User: A histidine sits on a helix amid the many alanines of this site, on the SH3b domain-containing protein from Lymnaeoidea. How does a minibinder meet it?

The target: MWSYALISLVAVVNAALVKENIHGGECVCTNTAGVNARDAAGTSSHVTEVLASGTCAKINGGILTADGYTWYQLQYAGKLIWVAGNYLDVHDQQSCSGQCPAASRAMACALLEKANAGVLSLARVHPSGVQDNAFAYNNIRDMCNGLKASRSHYSCSTCPTGTPGGTVCLTHDLLAYLTALVSKGHVIVNELAGACHTCGSRHYNGQAVDLHNDARSTEYLQTCTAMHGWGQNEGDHIHCQFYD

The starting binder: MLSVENLKLAEELLKKAKKYYKEGKAEELYKVLQEFSKIDTSKFSEEQLKKYELYKEVAKAYMLIYEIEQKFKKKK

Predicted structure:
């Protein structure tokens, strides 16, 4: 009787995980915070990572019962993990396609290393003064740590309906561009996925960067074009965006 | 006239560098980087030299990015 009510909640409700319906390749996401990812089935197995709510991964096909749980083997971040099934719901495949590529993570970690060494400056503020997790520094840090970059969520003059919030992968071409610039000298990054832009901005797609305007500004624009981006001097900063 | 042709060669080398990087062809990418040193820049104007250096540096960046990716894979 009530099975049809779950379909009417398409944006929220997902199918319960039932082992008899699992054949491998299904997308599942954690339904609560603090979910242990383990190297084997069982509550005594080593915890390799603690997963946040809404963490998605594809089922690899391993299923075991142990310690009162059904454990599922998942493909997560290039490795296999085991998670108790009561903390997982089935989601559509689109939910699992949001994992950031390993190449993008590799570049984010290299950029974070440069930032911590003082050869790259990543902003820790927004011009608005709003405090959130979407500062340029936090975007790069989180990408390196296997998380998506946060986007700001507040109303502002260029997006009165509110910036999107949520998360996004910083794209390969954007990160390659920053890597190329940093290899030649100091760069100051004002914004990546955060802060106030137009509501449909490429910043919120993880495809754009605002750089502090300085003596290298012509080089920033020329490198942007040479790497197949589109750039513009916007007065107080240099904007470069990509389309991957 | 020769300088225009040589700058065009540098631009073509950059395109090859991006292509070989995307295809994962590290040996070919390395050879492309070596080809930049063979381009005669002695007749370049200041503007041509700036473009040549830009192309060479962007091509080198693709190799650097490849190396970052390989190091990351080995850490895993």
């Amino acid at each position: 009787m009530w099975s049809y009510a779950l379909i009417s909640l398409v944006a929220v409700v997902n199918a319960a995980l039932v082992k008899e319906n699992i054949h491998g390749g299904e997308c599942v996401c954690t339904n609560t915070a603090g979910v242990n990812a383990r190297d084997a089935a069982g509550t005594s197995s080593h915890v390799t990572e603690v997963l946040a709510s809404g963490t998605c991964a594809k089922i690899n096909g391993g299923i075991l019962t142990a310690d009162g749980y059904t454990w599922y083997q998942l493909q997560y971040a290039g490795k296999l993990i085991w998670v108790a099934g009561n903390y997982l719901d089935v989601h559509d495949q689109q939910s699992c396609s949001g994992q950031c590529p390993a190449a993008s993570r590799a570049m984010a970690c290299a950029l974070l290393e440069k930032a911590n060494a003082g050869v790259l400056s990543l902003a820790r503020v927004h011009p608005s003064g709003v405090q959130d997790n979407a500062f340029a520094y936090n975007n790069i840090r989180d990408m390196c740590n296997g998380l998506k970059a946060s986007r700001s969520h507040y109303s502002c003059s260029t997006c009165p309906t509110g910036t999107p919030g949520g998360t996004v992968c910083l794209t390969h071409d954007l990160l390659a561009y920053l890597t190329a610039l940093v290899s030649k000298g100091h760069v100051i990054v004002n914004e990546l996925a955060g802060a106030c832009h137009t509501c449909g901005s490429r910043h919120y797609n993880g495809q754009a960067v605002d750089l502090h305007n300085d003596a290298r500004s012509t080089e920033y624009l020329q490198t942007c074009t040479a790497m197949h981006g589109w750039g513009q001097n916007e007065g107080d900063h240099i904007h470069c965006q990509f389309y991957d | 006239m020769l300088s225009v042709e040589n700058l065009k060669l540098a631009e073509e080398l950059l395109k090859k560098a991006k292509k070989y990087y995307k295809e994962g062809k590290a040996e070919e990418l390395y050879k492309v980087l070596q080809e930049f040193s063979k381009i005669d820049t002695s007749k370049f104007s200041e503007e041509q030299l700036k473009k040549y250096e830009l192309y060479k540096e962007v091509a080198k960046a693709y190799m650097l990015i490849y190396e970052i990716e390989q190091k990351f894979k080995k850490k895993k």

Reply: That is the target's His172, which hydrogen-bonds to Tyr21 on the binder's first helix. Most other contacts come from the binder's third helix. Residues numbered above 76 are the target's, and all mutations are in the binder. Every complex here is modeled, so each outcome is a prediction rather than a measurement. Each variant is compared with the reference, the best design so far.

User: Leu54 lies against the target's Gln222 and Thr223. What about phenylalanine in place of Leu54?

Reply: It is predicted to be strongly deleterious. No reliable binding pose emerges, perhaps because the rigid ring does not fit there.

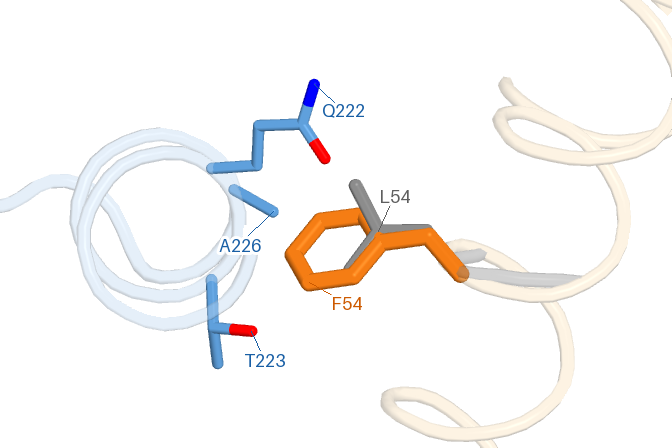
Phenylalanine (orange) in place of Leu54 (gray), overlaid on the earlier pose, with the target's Gln222, Thr223 and Ala226 (blue). Each close-up shows one of several predicted models, with close polar atoms joined by dashes; a bond that most other predictions lack is treated as absent in the text.

User: Glu57 touches the target's Lys184. And asparagine in place of Glu57?

Reply: This variant is far superior by the score and becomes the reference. Asn57 still touches Lys184, so the contacts leave the gain unexplained, though a negative charge seems unnecessary here.

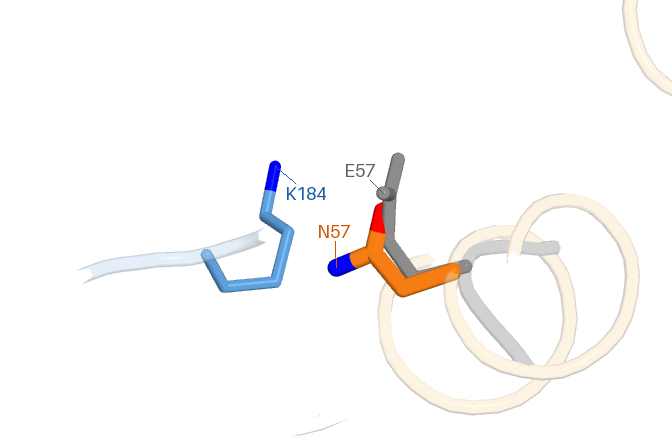
Asparagine in place of Glu57, beside the target's Lys184.

User: Lys50 has no lasting contact with the target. What does phenylalanine in place of Lys50 do?

Reply: The mutation is predicted to be beneficial and joins Asn57 in the reference. The ring rests on the target's Thr218, Glu219 and Gln222, probably extending the buried surface.

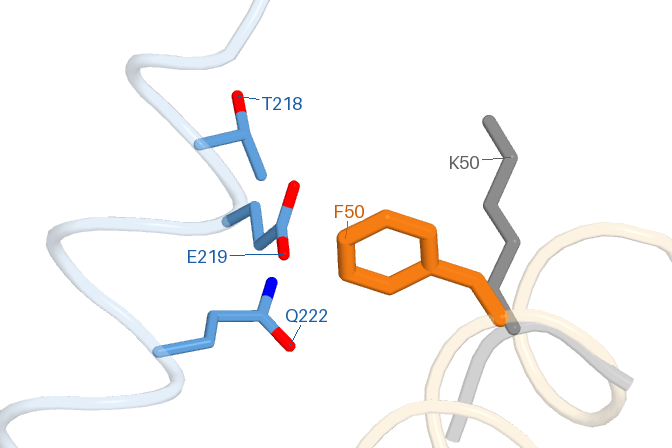
Phenylalanine in place of Lys50, with the target's Thr218, Glu219 and Gln222.

User: Tyr62 leans on the target's Met227. How does leucine in place of Tyr62 fare?

Reply: By the score it is far inferior, and its placement is uncertain. Methionine sulfur pairs well with aromatic rings, which may be what leucine lacks.

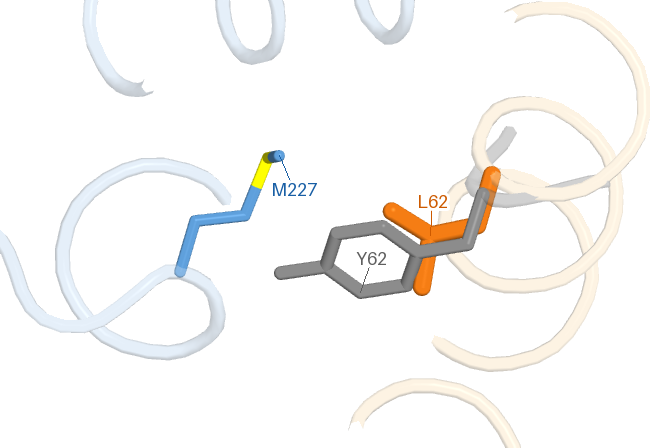
Leucine in place of Tyr62, near the target's Met227.

User: Phe72 covers the target's Arg105 and Ala106. What of arginine in place of Phe72?

Reply: That is predicted to be highly deleterious. Arg72 still reaches Ala106 but brings a positive charge close to Arg105, so repulsion is a likely cause.

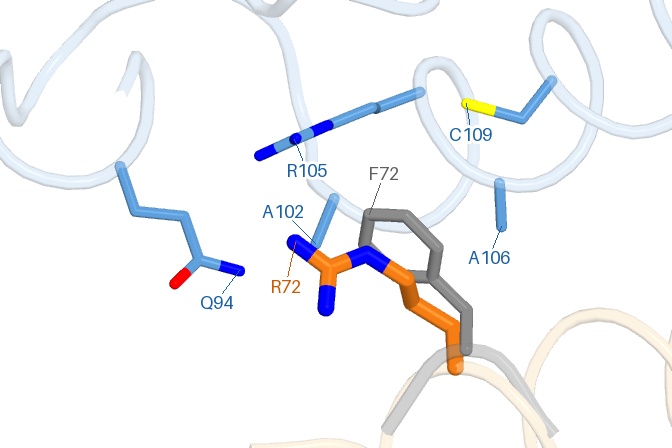
Arginine in place of Phe72, with the target's Arg105, Ala106 and neighbors.

User: Ile65 nestles among the target's Met107, Ala176 and Thr179. Suppose we put valine in place of Ile65?

Reply: The variant is markedly inferior by the score, with no dependable pose. Losing one carbon may leave this largely nonpolar hollow underfilled.

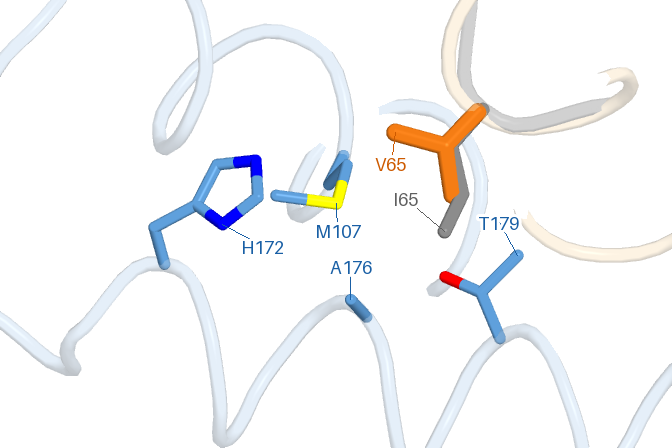
Valine in place of Ile65, with the target's Met107, His172, Ala176 and Thr179.

User: Ile68 contacts the target's Ala106 and Ala110, beside Phe72 on Arg105 and Ala106. What about valine in place of Ile68 with isoleucine in place of Phe72?

Reply: Together they are predicted to be severely deleterious, and the binder cannot be placed with confidence. Both side chains shrink, plausibly loosening the packing, but the pair cannot show which matters more.

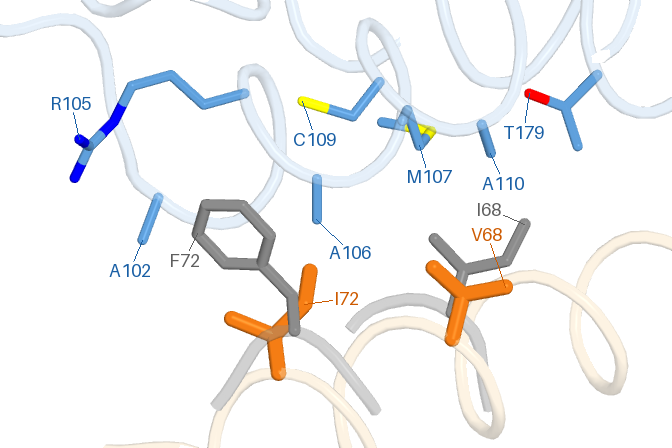
Valine in place of Ile68 and isoleucine in place of Phe72, overlaid on the earlier pose near the target's Arg105, Ala106 and Ala110.

User: Ala61 faces the target's Ala180. And tyrosine in place of Ala61?

Reply: It is inferior by the score, by a wide margin, and yields no convincing complex. Two alanines in contact suggest helices too close to admit a ring.

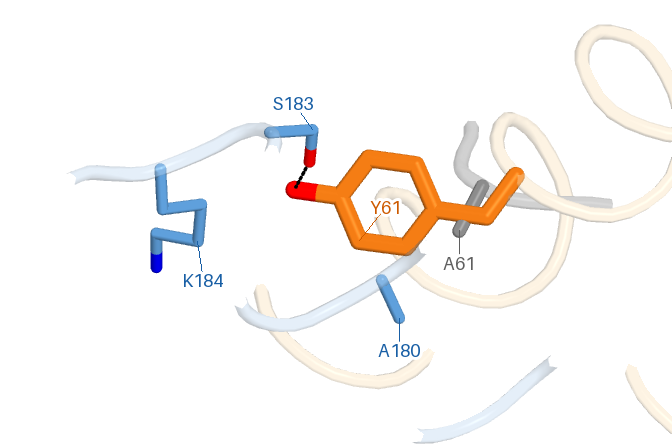
Tyrosine in place of Ala61, with the target's Ala180, Ser183 and Lys184.

User: Glu69 rests against the target's Ala103. What happens with aspartate in place of Glu69?

Reply: This mutation is predicted to be very deleterious, leaving the pose unresolved. Aspartate keeps the charge, so its shorter reach or poorer helix propensity may be responsible.

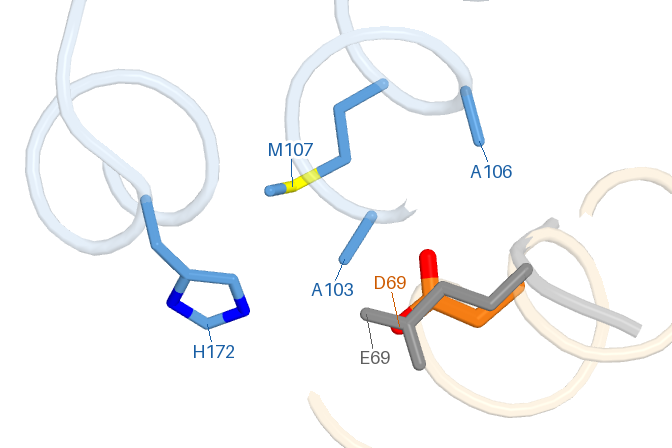
Aspartate in place of Glu69, overlaid on the earlier pose near the target's Ala103 and His172.

User: Leu54 meets the target's Gln222 and Thr223, and Phe72 its Arg105 and Ala106. How about methionine in place of Leu54 with tyrosine in place of Phe72?

Reply: The score marks the pair as far inferior. Met54 adds the target's Ala226 to its contacts, while Tyr72 trades Arg105 for Cys109. That shift might be costly, but neither mutation is isolated.

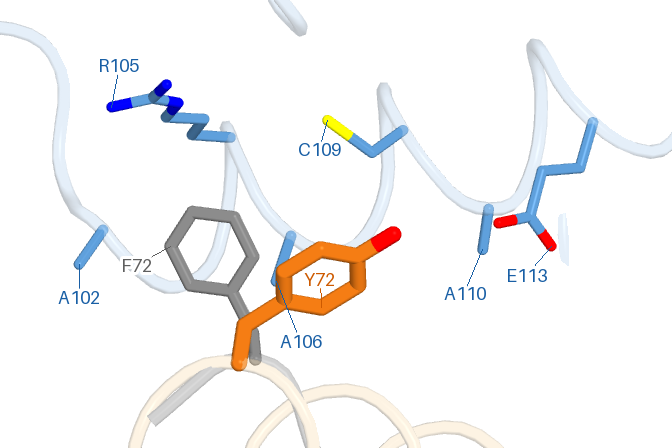
Tyrosine in place of Phe72, with the target's Arg105, Ala106, Cys109 and neighbors.

User: Lys18 touches and hydrogen-bonds to the target's His228, and Leu54 still lies on Gln222 and Thr223. What about arginine in place of Lys18 with isoleucine in place of Leu54?

Reply: This variant is superior by the score, and both mutations enter the reference. Arg18 touches His228 without the hydrogen bond, and Ile54 meets the target's Glu219 and Gln222. These contacts offer no clear explanation, and neither mutation can be credited alone.

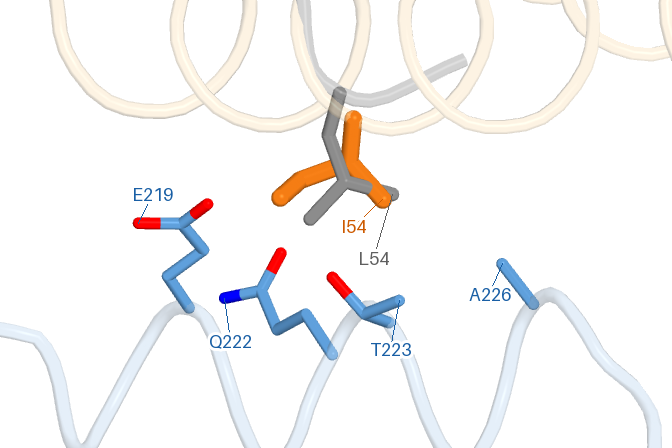
Isoleucine in place of Leu54, with the target's Glu219, Gln222, Thr223 and Ala226.

User: Leu14 only grazes the target's Ala226. What does tyrosine in place of Leu14 bring?

Reply: It is predicted to be strongly deleterious. Tyr14 lies against Ala226 and hydrogen-bonds to its backbone, so the new contacts do not account for the loss.

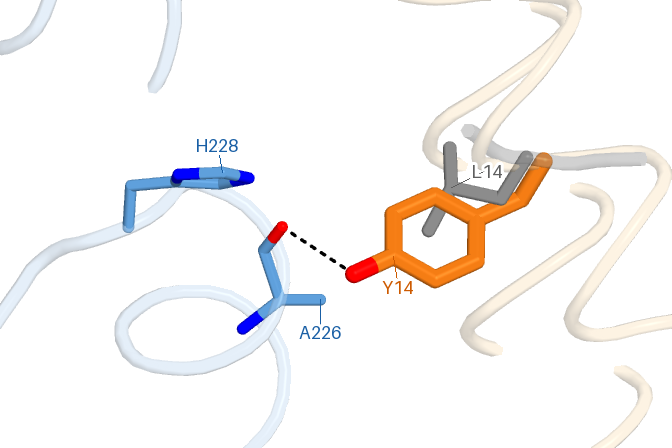
Tyrosine in place of Leu14, near the target's Ala226 and His228.

User: Tyr21 both touches and hydrogen-bonds to the target's His172. And isoleucine in place of Tyr21?

Reply: By the score, the variant is inferior. Ile21 has no persistent target contact. The binder's Glu69 gains a hydrogen bond to His172, but apparently cannot make up for the lost ring and hydroxyl.

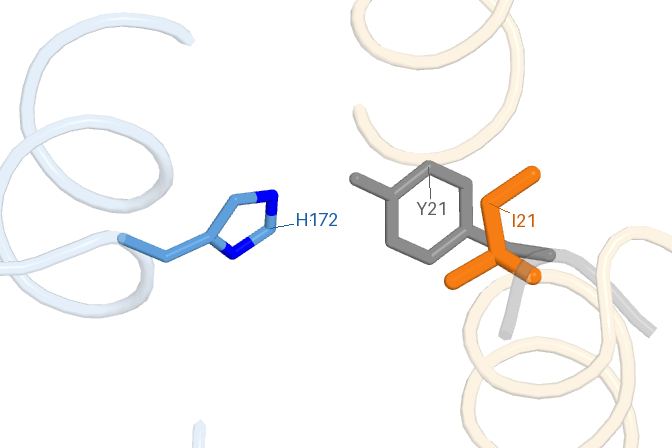
Isoleucine in place of Tyr21, with the target's His172.

User: Back at Tyr62, on the target's Met227, what about tryptophan in place of Tyr62?

Reply: That is predicted to be neutral, so Tyr62 stays. Trp62 keeps Met227 and also reaches the target's His172 and Ala176. Given the leucine result, an aromatic ring seems to matter more than extra size.

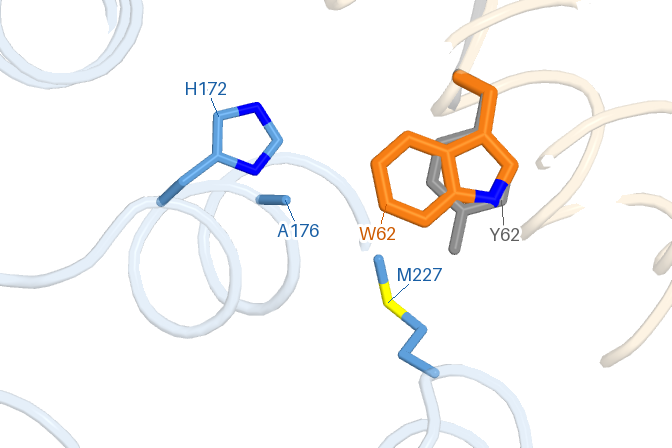
Tryptophan in place of Tyr62, with the target's His172, Ala176 and Met227.

User: And leucine in place of Glu69, which touches the target's Ala103?

Reply: The two are about level by the score, and Glu69 is retained. Leu69 also touches Ala103. Alongside aspartate, this suggests that nonpolar reach or helix propensity counts for more than charge.

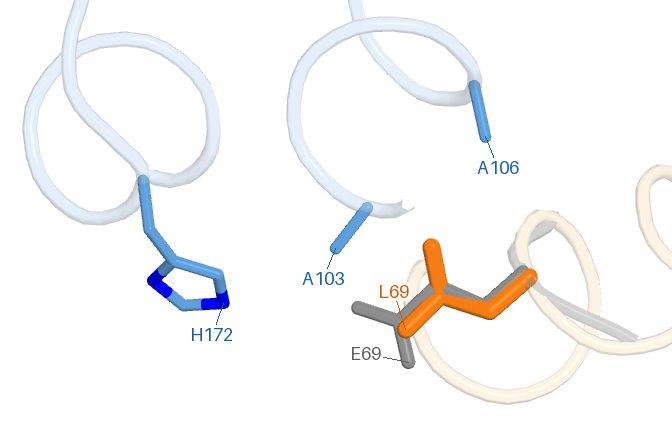
Leucine in place of Glu69, with the target's Ala103, Ala106 and His172.

User: What about valine in place of Ile68 alone, against the target's Ala106 and Ala110?

Reply: It is predicted to be deleterious, though less so than the earlier pair. Val68 touches both alanines, but presumably fills the space over them less fully.

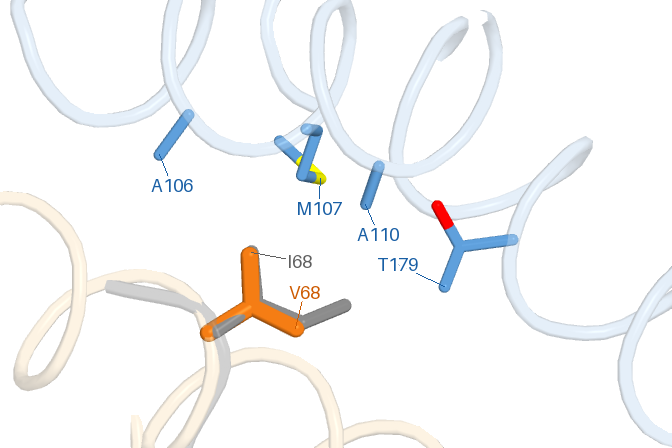
Valine in place of Ile68, with the target's Ala106, Met107, Ala110 and Thr179.

User: Which design comes out best?

Reply: The one carrying Arg18, Phe50, Ile54 and Asn57. It is far superior to the start by the score, and its interface is confidently modeled.

Its sequence: MLSVENLKLAEELLKKARKYYKEGKAEELYKVLQEFSKIDTSKFSEEQLFKYEIYKNVAKAYMLIYEIEQKFKKKK

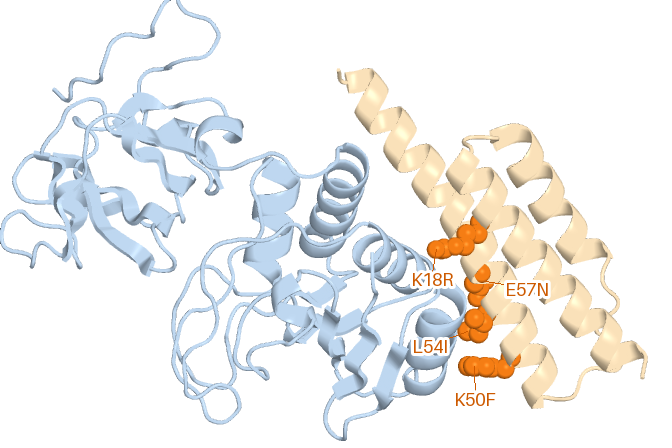
The final complex, with the target pale blue, the binder pale orange and the mutated side chains as orange spheres.

User: So what does this target want from a binder?

Reply: The predictions favor a closely fitted, mostly nonpolar helix face: small Ala61 opposite the target's Ala180, Ile65 among Met107, Ala176 and Thr179, and Ile68 over Ala106 and Ala110. Aromatic rings suit binder position 50 by Thr218, 62 on Met227 and 72 by Arg105, with Tyr21 hydrogen-bonding to His172. Asparagine is favored at 57, glutamate or leucine at 69, and Ile54 together with Arg18.

They disfavor rings at 14, 54 and 61, shortened side chains at 65, 68 and 69, loss of the ring at 21 or 62, and a positive charge at 72 beside the target's Arg105.